# Nanobody mutations at a helical surface of a bacterial transcriptional regulator

The surface covered by the nanobody (VHH) was a largely helical face of its target, a bacterial transcriptional regulator. It comprised a long helical stretch rich in polar residues and glycines, together with the end of a neighbouring helix and the loop that follows it. All structures and binding effects described here were predicted from modelled interfaces, and none was measured.

Target sequence: MANEICPVRDVIARISDKWSILSIYALGAYGKLRFSELIHKIDGISHRMLTVTLRNLEGDGYIKRTVYAEVPPRVDYELTELGRSLMQELSGIIGWAEKNGKEILAFRNKK

Starting nanobody: QVQLVESGGGLVQPGRSLRLSCAASGYTGEIKYAAWYRQAPGKQRELVASIIGSGRAFYADSVKGRFTISRDNGKNTVYLQMNSLKPEDTAVYYCNVDGQDYWGQGTQVTVSS

The predicted pose of the binder on its target:
Amino acid sequence: MANEICPVRDVIARISDKWSILSIYALGAYGKLRFSELIHKIDGISHRMLTVTLRNLEGDGYIKRTVYAEVPPRVDYELTELGRSLMQELSGIIGWAEKNGKEILAFRNKK
Amino acid sequence: QVQLVESGGGLVQPGRSLRLSCAASGYTGEIKYAAWYRQAPGKQRELVASIIGSGRAFYADSVKGRFTISRDNGKNTVYLQMNSLKPEDTAVYYCNVDGQDYWGQGTQVTVSS
């Protein structure tokens, strides 16, 4: 099926939202984090949105979820090898955005 | 093919400083992402510091204010300056550059009286 699923388009579509990008970025920047820590690192994300985001990232193999038998149970998230390779690419884009952000905003605000 | 060699570890007394180096041979271009990990006996490898392409650095809470990650793209080298070392910093330290799935032998840091 020529147009059923394009791997490139599918991969990009599933990671191109801001929550996926920010989640991978936080885990790449800070390493292994709990859900509550991710909520604090990703300004404005809801519990529901983070839950959906992490499920999708885990399903695509970018992160792994580890459950520790504690009271209460602890759940940690961290990048897999594939997730770290994606973080490398994203760090370039994020750096570009930091460098060019003022110029971009200036264009957006022109009349 | 990138090869990583960590160095600069040693045995030091609490409160002293060490500077770790990670030479990334075979690498061309600017390092876009680098991280230092550590692994104490019986524990999982943990990230302690990272630096991204813009030069912005991030730290684990346990080392924030004491450790500084930096890089010298002219030498393809990543550094970890470790000040005010504590016994709990004892571990083998590993570097990672651009998310490579290769881990060298690491460099041992031992902080003990």

Residues were numbered sequentially along each chain, without an antibody numbering scheme. Each variant carried one mutation in the binder and was compared with the parent, the best design up to that point.

## Contacts around target Gly28 and Ala29

Applied to the starting binder, Y33Q in CDR1 was predicted to be detrimental to binding. Binder Tyr33 had hydrogen-bonded to the backbone of target Gly28 and rested against Gly28 and Met87. The glutamine variant could not be placed with confidence, so its contacts were unknown. Glutamine can form hydrogen bonds, but it probably could not replace the reach and flat surface of the ring. Tyr33 was retained.

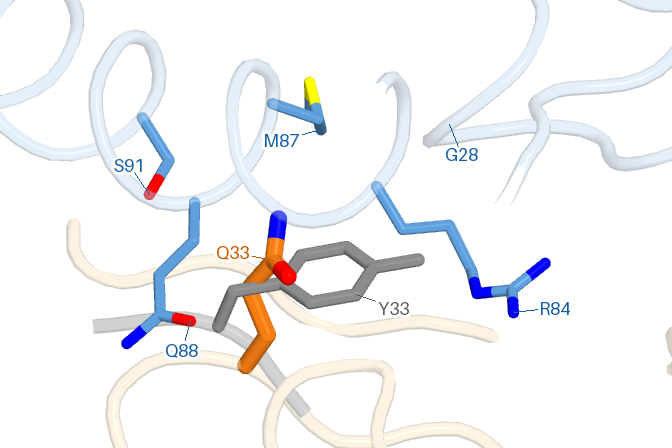
Y33Q near target Gly28, Arg84, Met87, Gln88 and Ser91, with the old side chain in gray, the new one in orange and target residues in blue. Only one of the repeated predictions is pictured each time, with dashes for its possible hydrogen bonds; only those that persist from model to model count as bonds in the text.

F58I in CDR2 probably left the binder holding the target less tightly. Binder Phe58 had lain against target Tyr25, Ala29 and Tyr30, and no reliable arrangement emerged with isoleucine. A shorter, branched side chain may have covered this aromatic patch poorly despite being hydrophobic. The parent was unchanged.

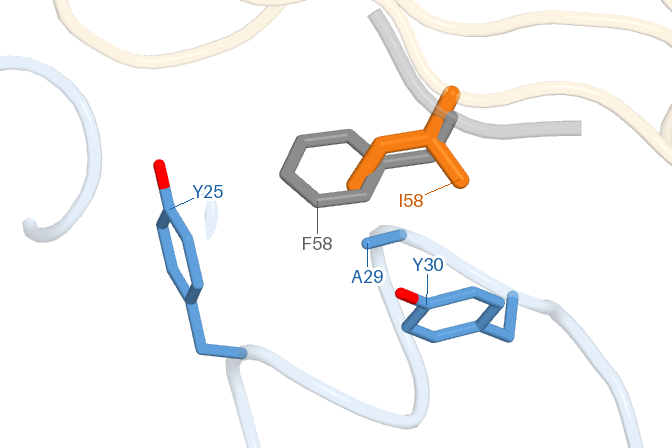
F58I beside target Tyr25, Ala29 and Tyr30.

## Loop contacts along the long target helix

The predicted consequence of S54Y in CDR2 was strengthened binding. Binder Ser54 had formed a hydrogen bond with target Glu98, whereas the tyrosine lay against Gly95 and Lys99. Binder Tyr33 also gained contact with target Gln88, and binder Ile52 with target Ala29 and Met87. A glycine leaves a helix surface open, and covering it with a larger side chain plausibly outweighed the lost hydrogen bond. This variant became the parent.

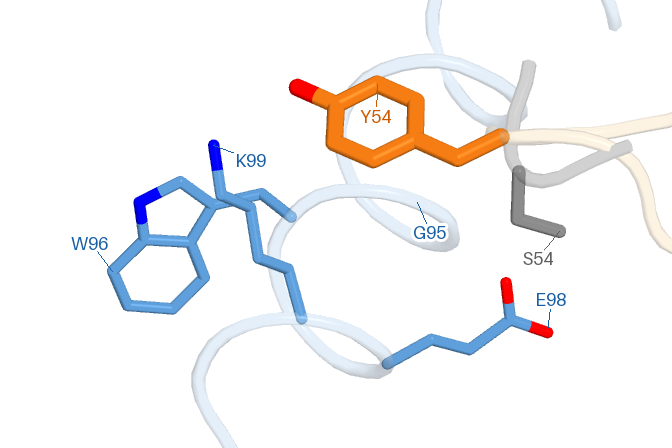
S54Y with target Gly95, Trp96, Glu98 and Lys99.

There was reason to expect that K32R in CDR1 made binding stronger. Binder Lys32 had engaged the target through a backbone hydrogen bond to Ser91. Arginine preserved that bond, packed against target Gln88 and formed a salt bridge with Glu89. Because the charge was unchanged, the gain probably came from the longer reach and broad guanidinium group of arginine. K32R was carried forward alongside S54Y.

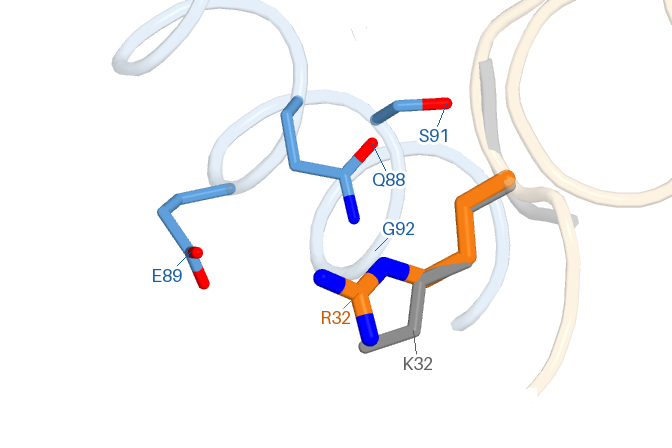
K32R with target Gln88, Glu89, Ser91 and Gly92.

When CDR2 was changed by G53D, what followed for predicted binding was severe impairment. The backbone of binder Gly53 had hydrogen-bonded to target Ser91, and the aspartate variant gave no dependable model of the complex. Such a close backbone approach may have left no room for a side chain. The mutation was discarded.

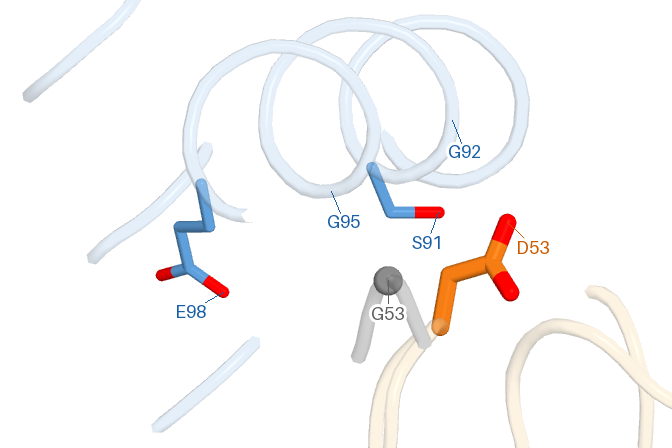
G53D near target Ser91, Gly92, Gly95 and Glu98.

Introducing G99W into CDR3 brought a steep decline in predicted binding. Binder Gly99 had made a backbone hydrogen bond to target Arg84. Tryptophan instead pressed against Arg84, Met87 and Gln88, while binder Arg32 lost its contacts with target Gln88, Glu89 and Ser91. The new packing apparently came at the cost of displacing CDR1, and Gly99 was kept.

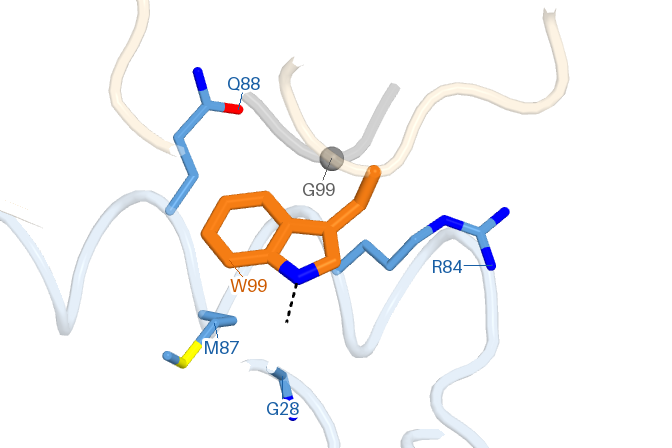
G99W among target Gly28, Arg84, Met87 and Gln88.

Applied to the same parent, G53K was predicted to be highly detrimental to binding. Whereas binder Gly53 had bonded to target Ser91, the lysine variant could not be positioned reliably. Similar results with opposite charges pointed to a lack of space, or to a backbone conformation that only glycine adopts easily. Glycine remained in place.

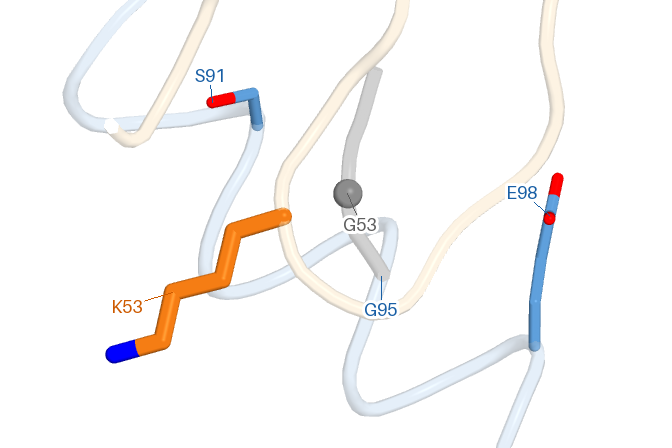
G53K near target Ser91, Gly95 and Glu98.

## CDR3 near target Glu81 and Ser85

Q100K in CDR3 probably left the binder holding the target more tightly. Binder Gln100 had made no persistent contact, and lysine only brushed target Glu81 and Ser85. The larger changes centred on target Gln88, which lost a hydrogen bond to binder Asp98 but gained bonds to binder Tyr27 and the backbones of Glu30 and Arg32. A positive charge near target Glu81 may have helped, although the faint local contacts did not explain the gain. The variant became the parent, now carrying S54Y, K32R and Q100K.

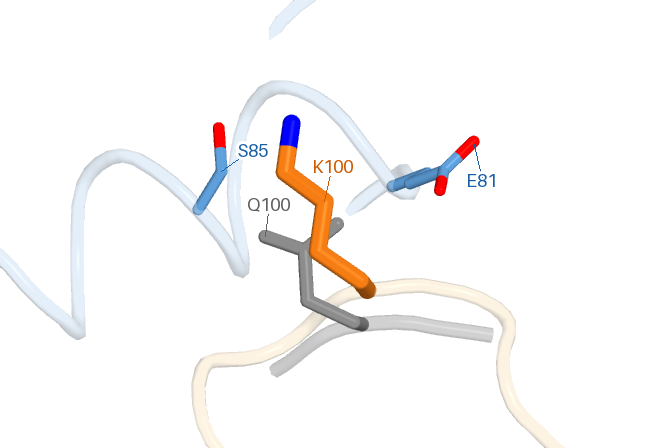
Q100K near target Glu81 and Ser85.

The predicted consequence of G99D was greatly weakened binding. Aspartate contacted target Ser85 in place of the backbone bond from binder Gly99 to target Arg84. The backbones of binder Glu30 and Arg32 lost their bonds to target Gln88, and binder Tyr33 lost its packing against Arg84. Even a small side chain thus appeared to unsettle CDR1, and the parent was kept.

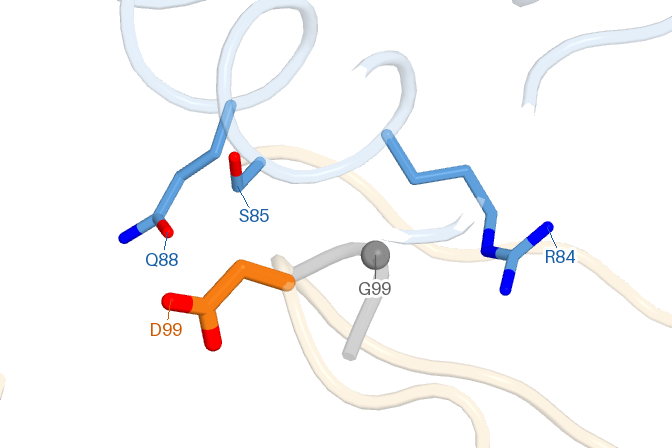
G99D with target Arg84, Ser85 and Gln88.

## CDR1, CDR2 and CDR3 between target Arg84 and Lys99

There was reason to expect that Y54F made binding neither stronger nor weaker. In the parent, binder Tyr54 lay against target Gly95, Trp96 and Lys99. Phenylalanine kept the Gly95 and Lys99 contacts and made a backbone hydrogen bond to Glu98, while binder Tyr33 lost contact with target Arg84. The hydroxyl group therefore seemed dispensable. With no clear gain, Tyr54 was retained.

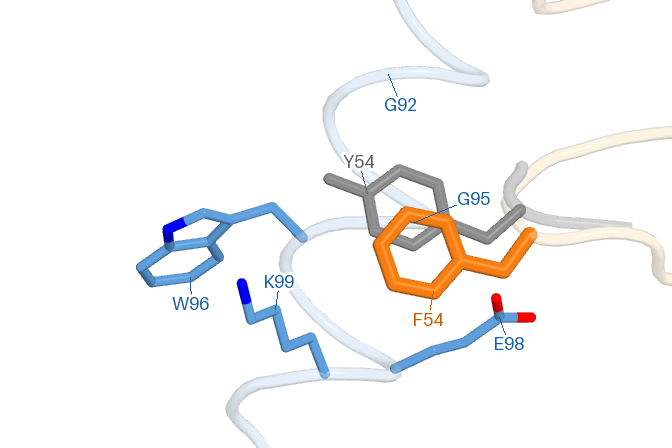
Y54F with target Gly92, Gly95, Trp96, Glu98 and Lys99.

Changing the binder by G99K was followed by a large predicted impairment of binding. Lysine merely grazed target Glu81 and Gln88, and the backbone bond to Arg84 was gone. As with aspartate, the backbones of binder Glu30 and Arg32 released target Gln88, and binder Tyr33 left Arg84. Aromatic, acidic and basic replacements had all fared poorly, suggesting that the loop depended on the small size or flexibility of glycine. The parent stood.

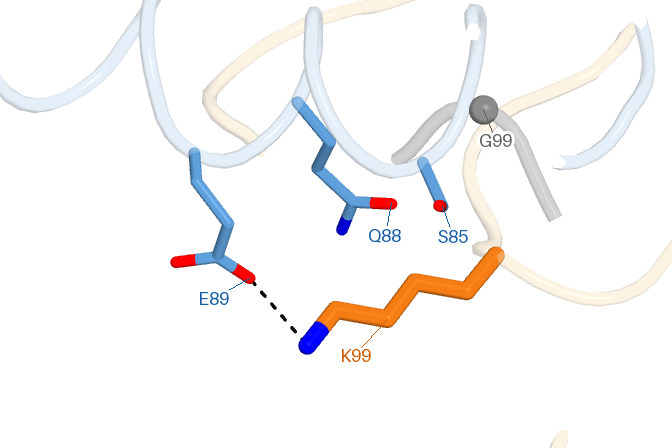
G99K near target Ser85, Gln88 and Glu89, with the old binder laid onto the new pose.

Introducing R32W produced a decline in predicted binding. Tryptophan kept a backbone hydrogen bond to target Gln88 and lay against Gln88, Ser91 and Gly92. However, it gave up the salt bridge from binder Arg32 to target Glu89, the side-chain bond to the Gln88 backbone and the backbone bond to Ser91. Binder Gly53 also lost its bond to target Ser91, and binder Tyr33 its contact with Arg84. Added packing apparently did not compensate for these losses, so Arg32 was kept.

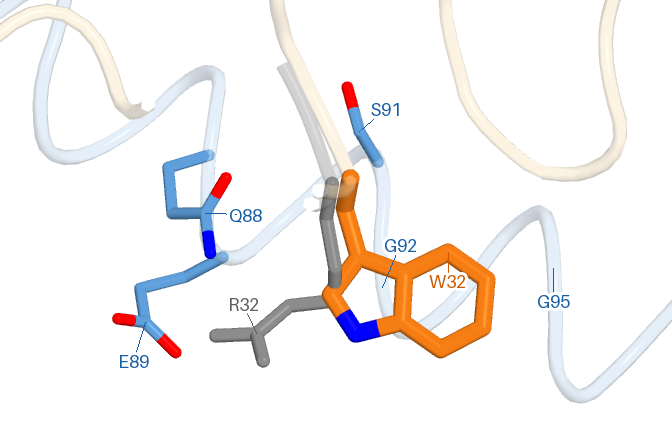
R32W with target Gln88, Glu89, Ser91, Gly92 and Gly95.

Applied to this parent, D98N in CDR3 was predicted to be strongly detrimental to binding. Asparagine packed against target Gln88 just as binder Asp98 had, yet the bonds from binder Tyr27, Glu30 and Arg32 to Gln88 disappeared. The direct contact did not account for the result. The carboxylate may have helped organize the neighbouring loops, a role that a neutral amide of similar shape could not fill. Asp98 was retained.

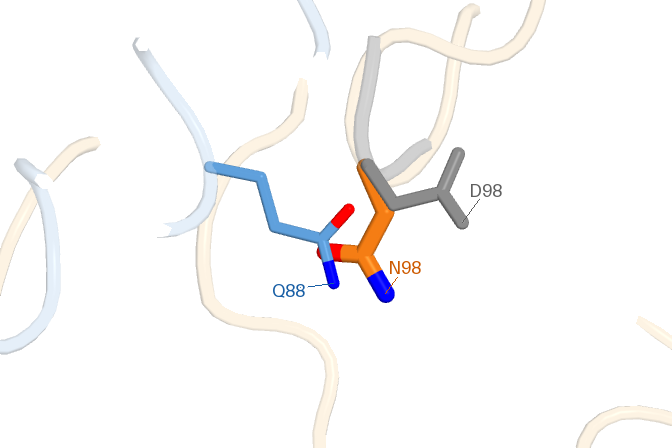
D98N beside target Gln88.

Y54I probably left the binder holding the target about as tightly as before. Isoleucine lacked the contact of binder Tyr54 with target Trp96, but packed against Gly95, Glu98 and Lys99 and made a backbone hydrogen bond to Glu98. Binder Tyr33 again lost contact with target Arg84. The similar results for tyrosine, phenylalanine and isoleucine suggested that nonpolar bulk mattered more here than an aromatic ring. The parent was not replaced.

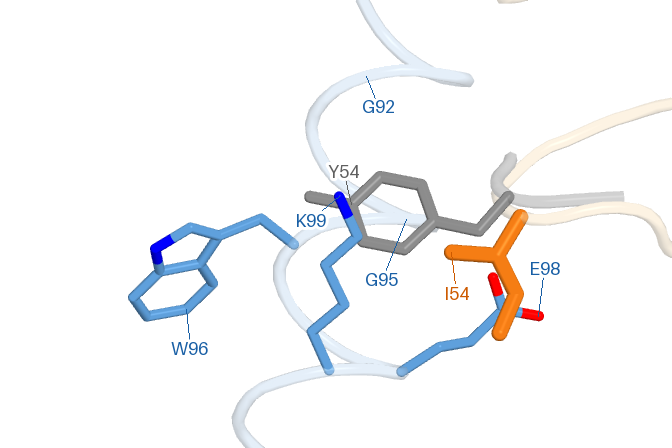
Y54I with target Gly92, Gly95, Trp96, Glu98 and Lys99.

## The junction of the target helices near Gly28 and Met87

The predicted consequence of Y33R was sharply weakened binding. In this parent, binder Tyr33 hydrogen-bonded to the backbone of target Gly28, lay against Gly28, Arg84, Met87 and Gln88, and bonded through its own backbone to Gln88. No trustworthy placement was obtained with arginine. A flexible, charged side chain was probably a poor substitute for the ring, particularly near target Arg84. The mutation was discarded.

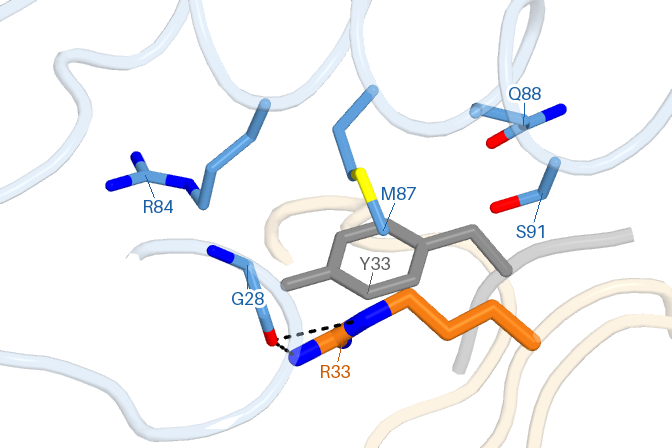
Y33R near target Gly28, Arg84, Met87, Gln88 and Ser91.

There was reason to expect that I52F in CDR2 made binding weaker. Phenylalanine kept the contacts of binder Ile52 with target Tyr25, Ala29, Met87 and Ser91 and added Gly28, while binder Asp61 gained a salt bridge with target Lys41. However, binder Tyr27, Glu30 and Arg32 lost hydrogen bonds to target Gln88. The larger ring may have shifted the nanobody enough to loosen CDR1. Ile52 was kept.

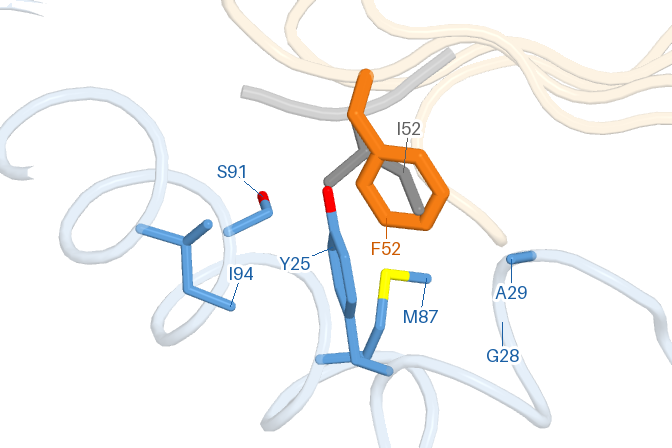
I52F among target Tyr25, Gly28, Ala29, Met87, Ser91 and Ile94.

When the binder was changed by Y33L, the predicted result was a major impairment of binding. Leucine made only marginal contact with target Met87, Gln88 and Ser91, and lacked the bond from binder Tyr33 to target Gly28. Hydrogen bonds from binder Tyr27, Glu30 and Arg32 to target Gln88 were also lost. Taken with the glutamine and arginine variants, this suggested that neither polarity nor hydrophobicity alone could replace a rigid ring tipped with a hydroxyl. Tyr33 was retained.

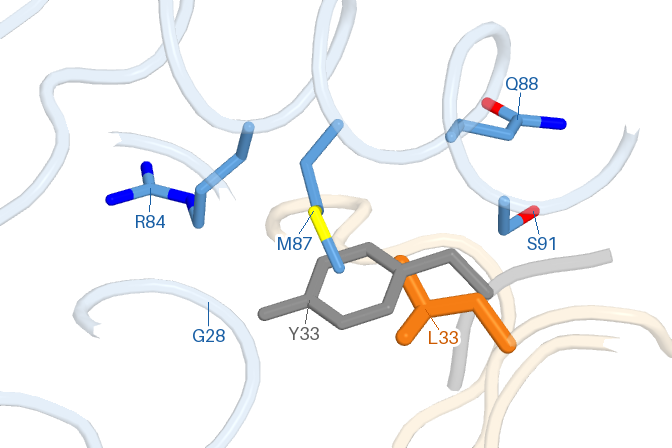
Y33L near target Gly28, Arg84, Met87, Gln88 and Ser91.

## The resulting interface

The best design overall combined K32R, S54Y and Q100K. It was predicted to bind far better than the starting nanobody, although its interface was modelled with only moderate confidence.

Final nanobody: QVQLVESGGGLVQPGRSLRLSCAASGYTGEIRYAAWYRQAPGKQRELVASIIGYGRAFYADSVKGRFTISRDNGKNTVYLQMNSLKPEDTAVYYCNVDGKDYWGQGTQVTVSS

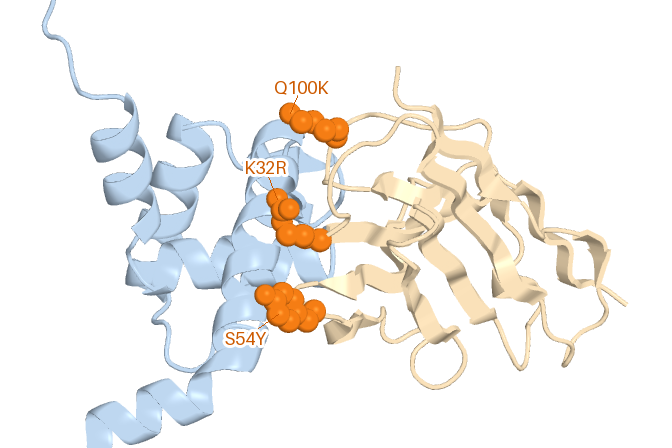
The whole final complex, with the target in pale blue, the binder in pale orange and the side chains that differ from the start as orange spheres.

At the centre of the interface, the predictions favored binder Tyr33 reaching the backbone of target Gly28, with Ile52 and the aromatic Phe58 covering the patch around target Tyr25 and Ala29. Along the long helix, they favored arginine at binder position 32 to pair with target Glu89, and a sizeable, largely nonpolar side chain at position 54, where tyrosine, phenylalanine and isoleucine were comparable. In CDR3 they favored Asp98 and Lys100, whose benefits appeared mostly indirect. Salt bridges from binder Arg56 to target Glu98 and from binder Asp101 to target Arg84 also featured, but were not tested.

The predictions argued against adding side chains at binder Gly53 or Gly99, whose backbones bonded to target Ser91 and Arg84, and against replacing Tyr33, shrinking Phe58, neutralizing Asp98, or placing bulky rings at positions 32 and 52. Several weaker variants gained local contacts while losing CDR1 hydrogen bonds to target Gln88, so the modelled interface favored side chains that added contact while leaving that network intact.